Interface replacements in a minibinder against the CBM20 domain of glucan 1,4-alpha-maltotetraohydrolase

Target, the CBM20 domain of the Roseateles saccharophilus enzyme: GGEGGLVNVNFRCDNGVTQMGDSVYAVGNVSQLGNWSPASAVRLTDTSSYPTWKGSIALPDGQNVEWKCLIRNEADATLVRQWQSGGNNQVQAAAGASTSGSF

Starting binder, 63 residues: DIEDIIIKILDGIMDFLNKLINILYPIGSPIAKAIIELLQKIIQLLHTLYDAVEERKRRREAQ

Structure prediction before any mutation:
């Protein structure tokens, strides 16, 4: 696997319509996704297909991960605009795995 | 099934809390900020409930 047992997983959040100064983040039940804390969420930096947001995040190889898409202010982590609704997205981490959610 | 019902209830609570945060944010007062911080902590806890309910559903459906 990856460094220290981490592998890169491809994340996608669809329909991430944001105001200037806000971004889409992945937040979830592992420390690499902030243990559900918006302040420790991981920003998805590929906006080439806006309003789809994408990013690659290193997760523990083989780990079952639950996560959600999050719209949050870039400068003030207490400013959460929107959590993805519904049940959590899920992925088992493996090199090159992909996972997606939508607002 | 019971897990789907619980998830719908959690969605309703989540939607309500998000709407409250968006209403409170422009106020900008220290009291409004304190309430927003509490609401965000509640939302974080709700996600551990989503985790538990979804795990229970997965185990039940695998039987």
């Amino acid at each position: 696997g990856g460094e220290g047992g981490l592998v890169n997983v491809n994340f996608r959040c669809d329909n991430g319509v944001t105001q200037m100064g806000d971004s889409v983040y992945a937040v979830g039940n592992v420390s690499q996704l902030g243990n559900w804390s918006p302040a420790s969420a991981v920003r998805l930096t590929d906006t080439s297909s806006y309003p789809t947001w994408k990013g690659s995040i290193a997760l523990p190889d083989g780990q079952n991960v639950e996560w959600k898409c999050l719209i949050r202010n870039e400068a003030d982590a207490t400013l959460v605009r929107q959590w993805q609704s519904g049940g959590n997205n899920q992925v088992q981490a493996a090199a090159g795995a992909s996972t997606s959610g939508s607002f | 099934d019971i897990e789907d019902i619980i998830i719908k209830i959690l969605d309703g609570i989540m939607d309500f809390l998000n709407k409250l945060i968006n209403i409170l944010y422009p106020i900008g007062s220290p009291i409004a900020k304190a309430i927003i911080e509490l609401l965000q902590k509640i939302i974080q806890l709700l996600h551990t409930l989503y985790d538990a309910v979804e795990e229970r559903k997965r185990r039940r459906e695998a039987q």

The site spans target strands carrying E66, K68 and R81 to W83, and loops that include N35 to P38, D76 to V80 and S85 to N88. The binder meets it with two helices. Every structure and binding outcome here comes from prediction, not measurement. Each mutant is built on and compared with the reference, the best design so far. Replaced positions always belong to the binder.

1. Helix 2 receives Q to V at position 40 and E to H at position 54. Q40 touches target V80 and hydrogen-bonds to W83; E54 lies by target E66 and G87 and bonds to the N88 backbone. As modeled, the pair appears to impair binding severely. No reliable pose emerges, possibly because those hydrogen bonds are lost.

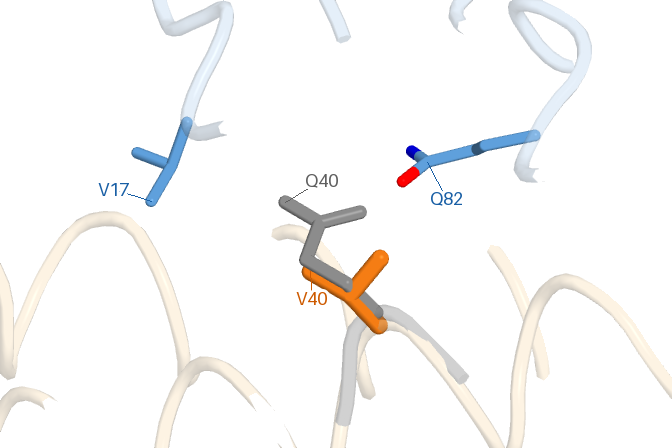
Q to V at position 40, with the old binder laid onto the new pose, the old side chain gray, the new one orange, and target V17 and Q82 blue. Here and below, any dashes link polar atoms that lie close in one sampled model; the description keeps to bonds found in a majority of the models.

2. Y to T at position 50, on helix 2, replaces a ring resting against target G87 and N88. When it is applied, binding is predicted to strengthen greatly, and this mutant becomes the reference. T50 still touches target N88, and binder N18 and N22 gain hydrogen bonds to the target V80 backbone, although some contacts go, including binder M14 with target W83. Removing the rigid ring may let the helices settle better.

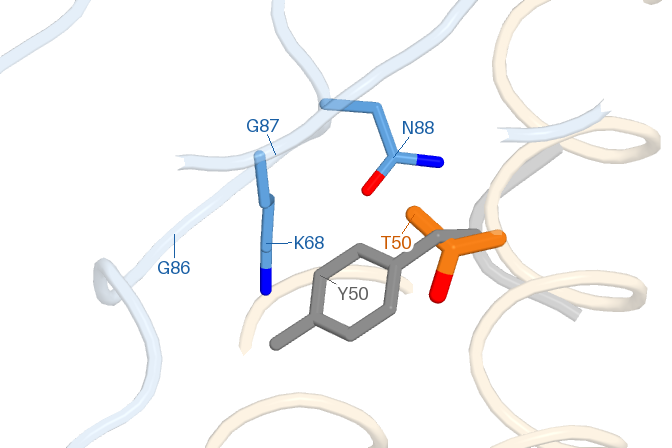
Y to T at position 50, with target K68, G86, G87 and N88.

3. Helix 2 receives E to S at position 37 and Q to I at position 40. E37 has no consistent partner, while Q40 now hydrogen-bonds to the target T78 backbone. Computed against the reference, the outcome is strongly negative for binding, with an uncertain pose. Together with mutant 1, this hints that position 40 prefers a polar group, though neither isolates it.

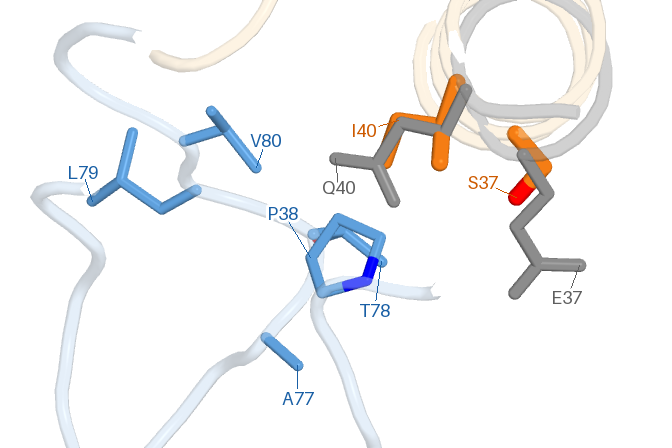
E to S at position 37 and Q to I at position 40, with target P38 and A77 to V80.

4. T to S at position 50 removes a methyl group from the residue touching target N88. The modeled replacement appears to impair binding greatly, and the binder cannot be placed reliably. Threonine's branched shape may provide packing that this arrangement needs.

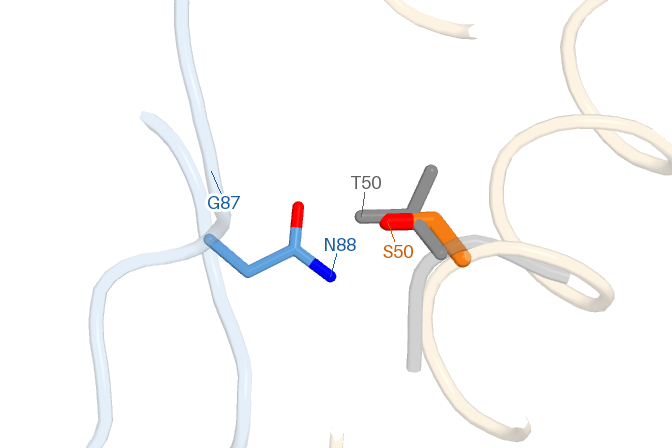
T to S at position 50, with target G87 and N88.

5. N to W at position 18, on helix 1, replaces an amide that bonds to the backbone of target V80 and R81 and touches W83. With this replacement, predicted binding weakens sharply. The pose is unresolved; an indole is probably too bulky so near the target backbone.

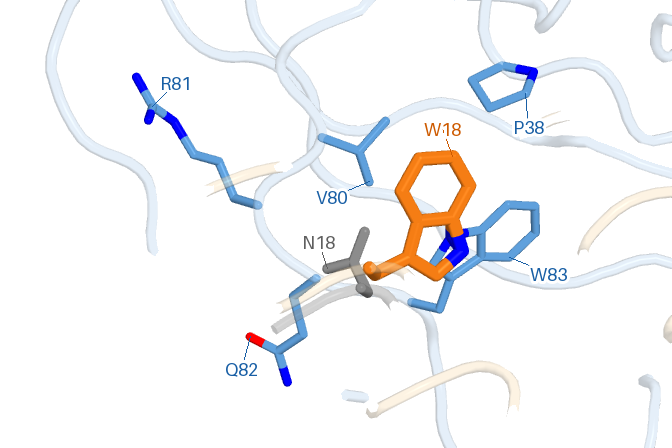
N to W at position 18, with target P38 and V80 to W83.

6. Q to W at position 44, on helix 2, replaces a residue that bonds to the target N35 backbone and lies against W36 and S37. The computed outcome is strongly negative for binding. No dependable pose results, perhaps because tryptophan crowds this loop and cannot reproduce the amide's bonding.

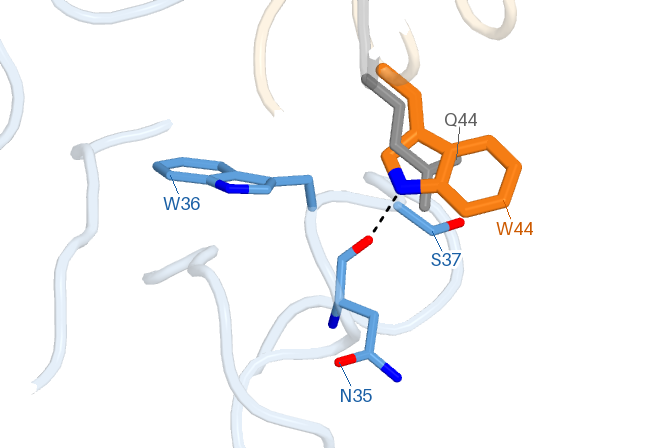
Q to W at position 44, with target N35, W36 and S37.

7. Helix 2 receives H to V at position 47 and D to H at position 51. H47 sits among target W36, K68 and W83, hydrogen-bonding to K68; D51 bonds to target W36 and N88 and touches N29 and E66. In the model, the pair appears to impair binding severely. Placement is uncertain, plausibly because this polar network is disrupted.

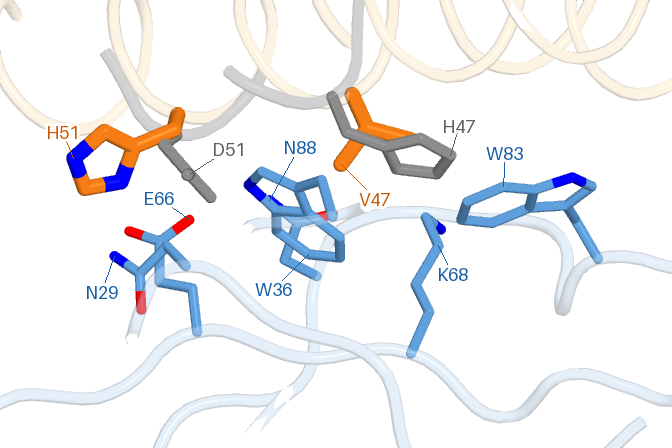
H to V at position 47 and D to H at position 51, with target W36, E66, K68, W83 and N88.

8. D to K at position 11, on helix 1, reverses the charge of a residue that touches target S85 and bonds to the G86 backbone. Once it is applied, binding is expected to weaken greatly. No trustworthy pose remains, perhaps because lysine cannot accept a hydrogen bond as aspartate does.

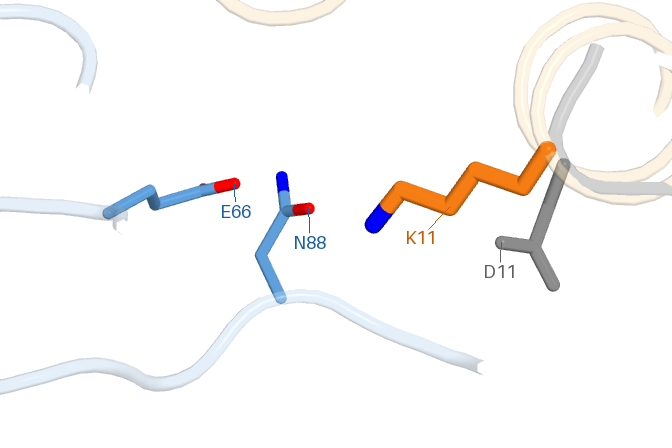
D to K at position 11, with the old binder laid onto the new pose and target E66 and N88 drawn.

9. H to V at position 47 and D to V at position 51 replace the residues bonded to target K68, W36 and N88. Relative to the reference, the computed outcome is strongly negative, and the pose is undetermined. Valine side chains form no hydrogen bonds and suit helices poorly; either property could contribute.

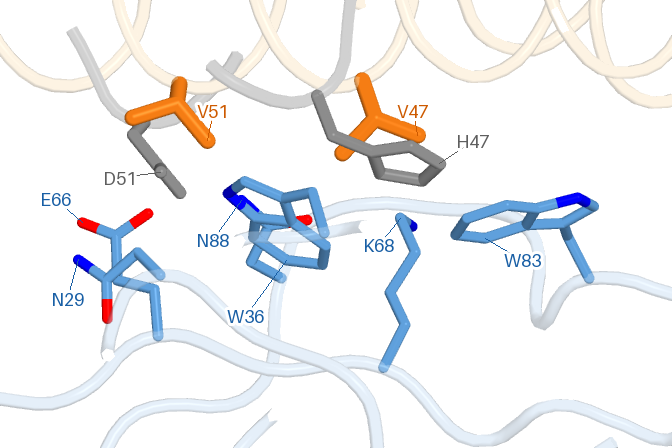
H to V at position 47 and D to V at position 51, with target W36, E66, K68, W83 and N88.

10. Y to R at position 25, on helix 1, accompanies H to N at position 47. Y25 bonds to target D76 and touches L79; H47 contacts target W36, K68 and W83. The modeled pair appears to impair binding. R25 forms a salt bridge with target D76, and N47 keeps the bond to target K68 but leaves W83. Binder D11 and Q40 also lose their bonds to the target backbone, and these losses may outweigh the gains.

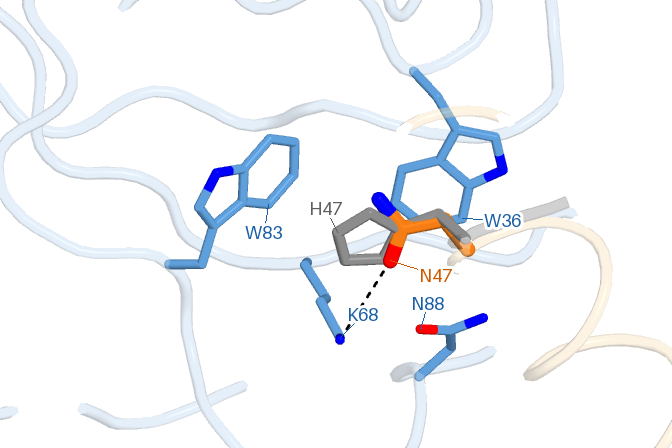
H to N at position 47, with target W36, K68, W83 and N88.

11. Y to I at position 25 replaces the phenol contacting target D76 and L79. When it is applied, predicted binding weakens greatly, leaving no credible pose. Isoleucine probably lacks the reach and polar tip needed to engage target D76.

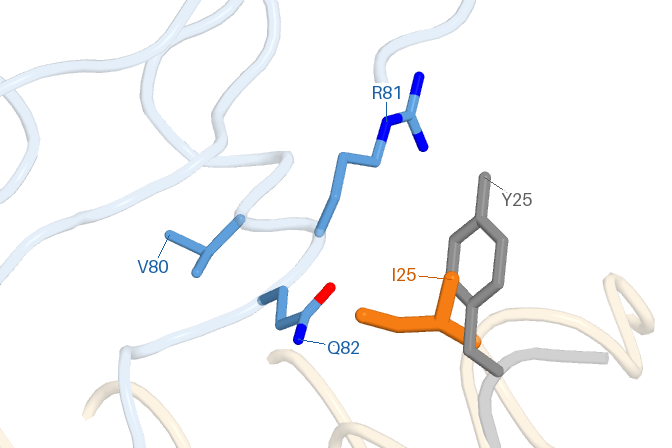
Y to I at position 25, with the old binder laid onto the new pose and target V80, R81 and Q82 drawn.

12. Y to F at position 25 accompanies I to M at position 43, on helix 2. Y25 bonds to target D76, and I43 rests on target W83. The computed outcome is strongly negative for binding, with no settled placement. The missing hydroxyl, altered packing at target W83, or both may be responsible.

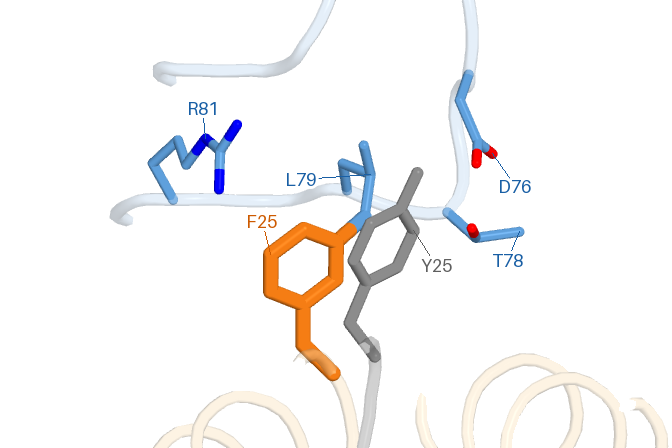
Y to F at position 25, with target D76, T78, L79 and R81.

13. Y to F at position 25 and H to N at position 47 change the hydrogen-bond partners of target D76 and K68. As modeled, they appear to impair binding severely, and the pose is unreliable. Mutant 10 differs only in having arginine at position 25 and fares less badly, suggesting that a hydrogen-bond donor helps there.

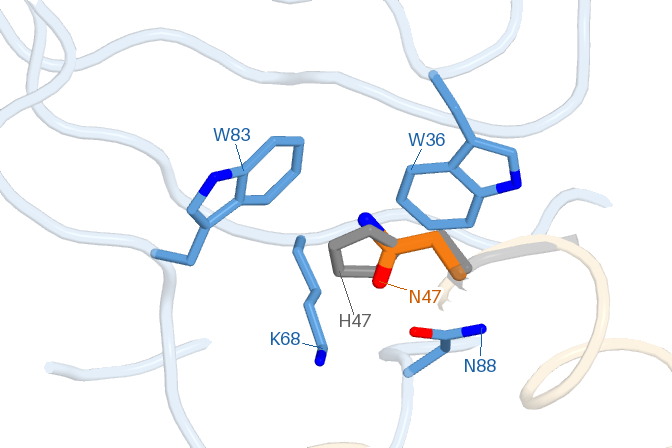
H to N at position 47, with target W36, K68, W83 and N88.

14. N to S at position 22, on helix 1, accompanies K to R at position 33, on helix 2. N22 bonds to the target V80 backbone; K33 has no persistent contact. With both applied, binding is expected to weaken sharply. The pose is unresolved. Serine may be too short to reach the backbone, although its effect is not isolated.

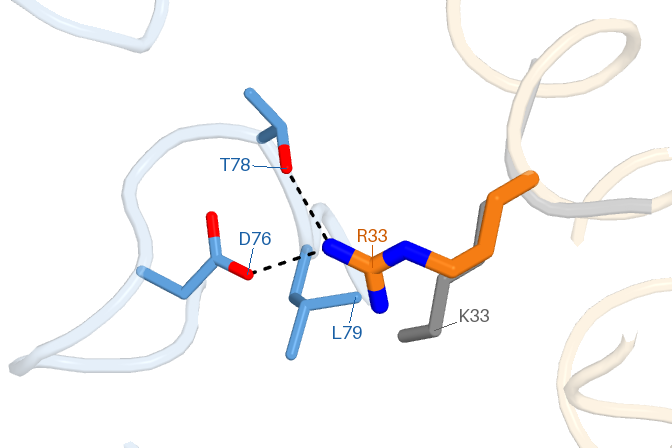
K to R at position 33, with the old binder laid onto the new pose and target D76, T78 and L79 drawn.

15. N to Q at position 22 and Q to T at position 40 replace residues bonded to the backbone of target V80 and T78, respectively. The computed outcome is strongly positive for binding, and this mutant becomes the reference. The binder shifts, setting Q22 against target Q82 and T40 against target P38 and V80. Binder D15 takes over from D11 at target S85 and G86, and binder N18 bonds to the target W83 backbone. The gain may reflect this reseating and cannot be assigned to either replacement alone.

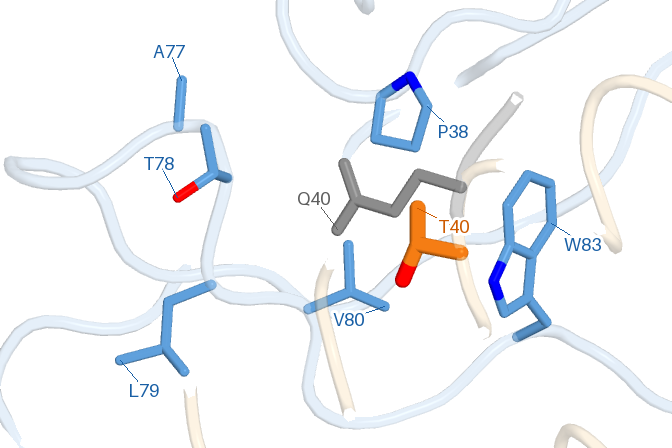
Q to T at position 40, with target P38, A77 to V80 and W83.

16. D to H at position 15, on helix 1, accompanies K to W at position 33. D15 touches target S85 and bonds to the G86 backbone; K33 now touches target L79. In the model, the pair appears to impair binding greatly. W33 still meets target L79, but H15 only grazes target S85, and binder I21 and I36 leave target V80. Loss of the aspartate's hydrogen bond is a plausible contributor.

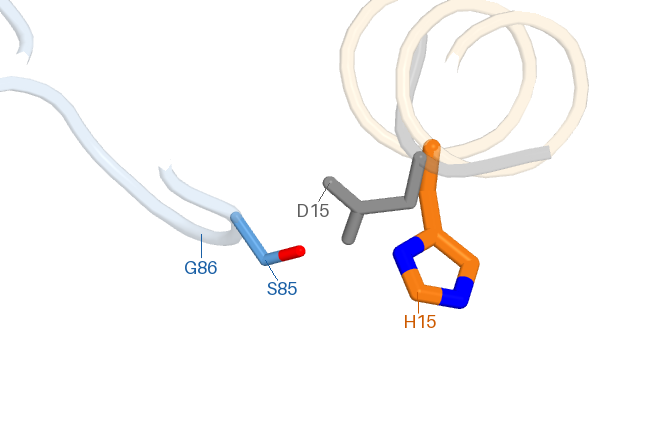
D to H at position 15, with target S85 and G86.

17. Helix 2 receives I to D at position 36 and Q to Y at position 44. I36 touches target V80, and Q44 lies against target W36 and S37. When both are applied, predicted binding weakens. D36 touches target L79 and bonds to the V80 backbone, while Y44 keeps the glutamine's partners. Binder E37 now lies near target D76, so charge repulsion may contribute, as may placing a carboxylate beside hydrophobic residues.

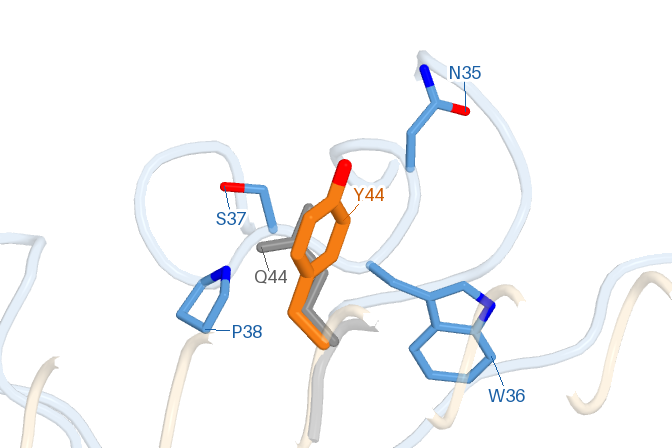
Q to Y at position 44, with target N35 to P38.

18. Helix 2 receives E to R at position 37 and T to R at position 50. E37 touches target T78, while T50 no longer has a regular partner. The computed outcome is slightly positive for binding, and this mutant becomes the reference. R37 forms a salt bridge with target D76 and a hydrogen bond to T78; R50 pairs with target E66. Charge complementarity probably explains the small gain, and flexible arginine may fit position 50 where tyrosine fits poorly.

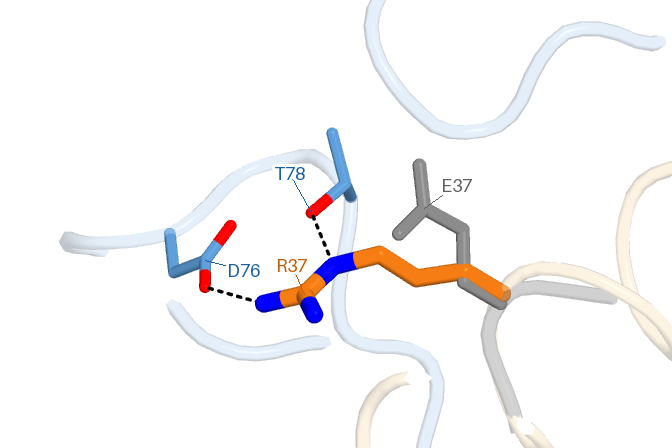
E to R at position 37, with target D76 and T78.

19. H to W at position 47 and D to V at position 51 replace the hydrogen-bond partners of target K68 and W36, respectively. The modeled pair appears to impair binding severely. W47 still contacts target W36, K68 and W83 but without the hydrogen bond, and V51 only brushes target W36. Binder D15 also loses target S85 and G86. Hydrophobic contact seemingly cannot substitute for these polar interactions.

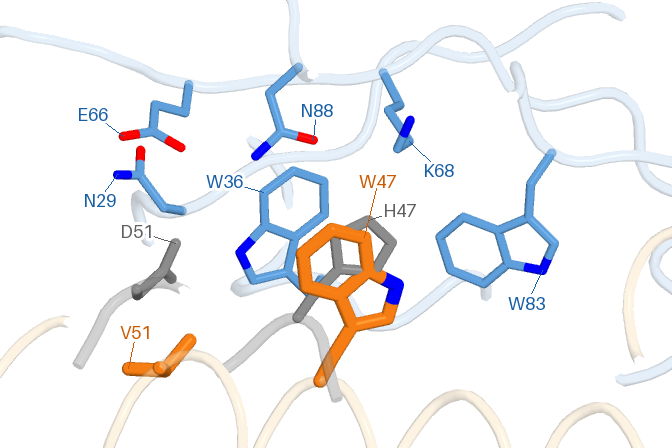
H to W at position 47 and D to V at position 51, with target W36, E66, K68, W83 and N88.

The best design is mutant 18, which differs from the start by Q22, R37, T40 and R50. Its interface is modeled with confidence, and it is predicted to bind far better than the start.

Final sequence: DIEDIIIKILDGIMDFLNKLIQILYPIGSPIAKAIIRLLTKIIQLLHTLRDAVEERKRRREAQ

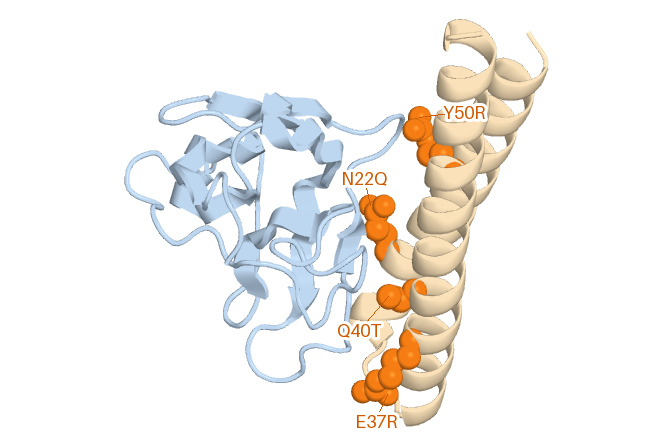
The final complex, with the target pale blue, the binder pale orange and side chains that differ from the start as orange spheres.

The predictions favor a binder that covers target W36 and W83 while supplying hydrogen bonds around them. On helix 2, this means histidine at 47 bonded to target K68, aspartate at 51 bonded to target W36, isoleucine at 43 and glutamine at 44. On helix 1, it means compact polar groups that reach the target backbone, namely asparagine at 18 and aspartate at 15 (at 11 in the earlier pose), plus tyrosine at 25, which in the final complex lies along target L79 to R81 and bonds to target D22. Glutamine at 22 and threonine at 40 are strongly favored as a pair, and arginines at 37 and 50, facing target D76 and E66, together add a little. The predictions disfavor tryptophan at 18 or 44, lysine at 11, isoleucine at 25, tyrosine or serine at 50, and hydrophobic replacement of 47 and 51 together.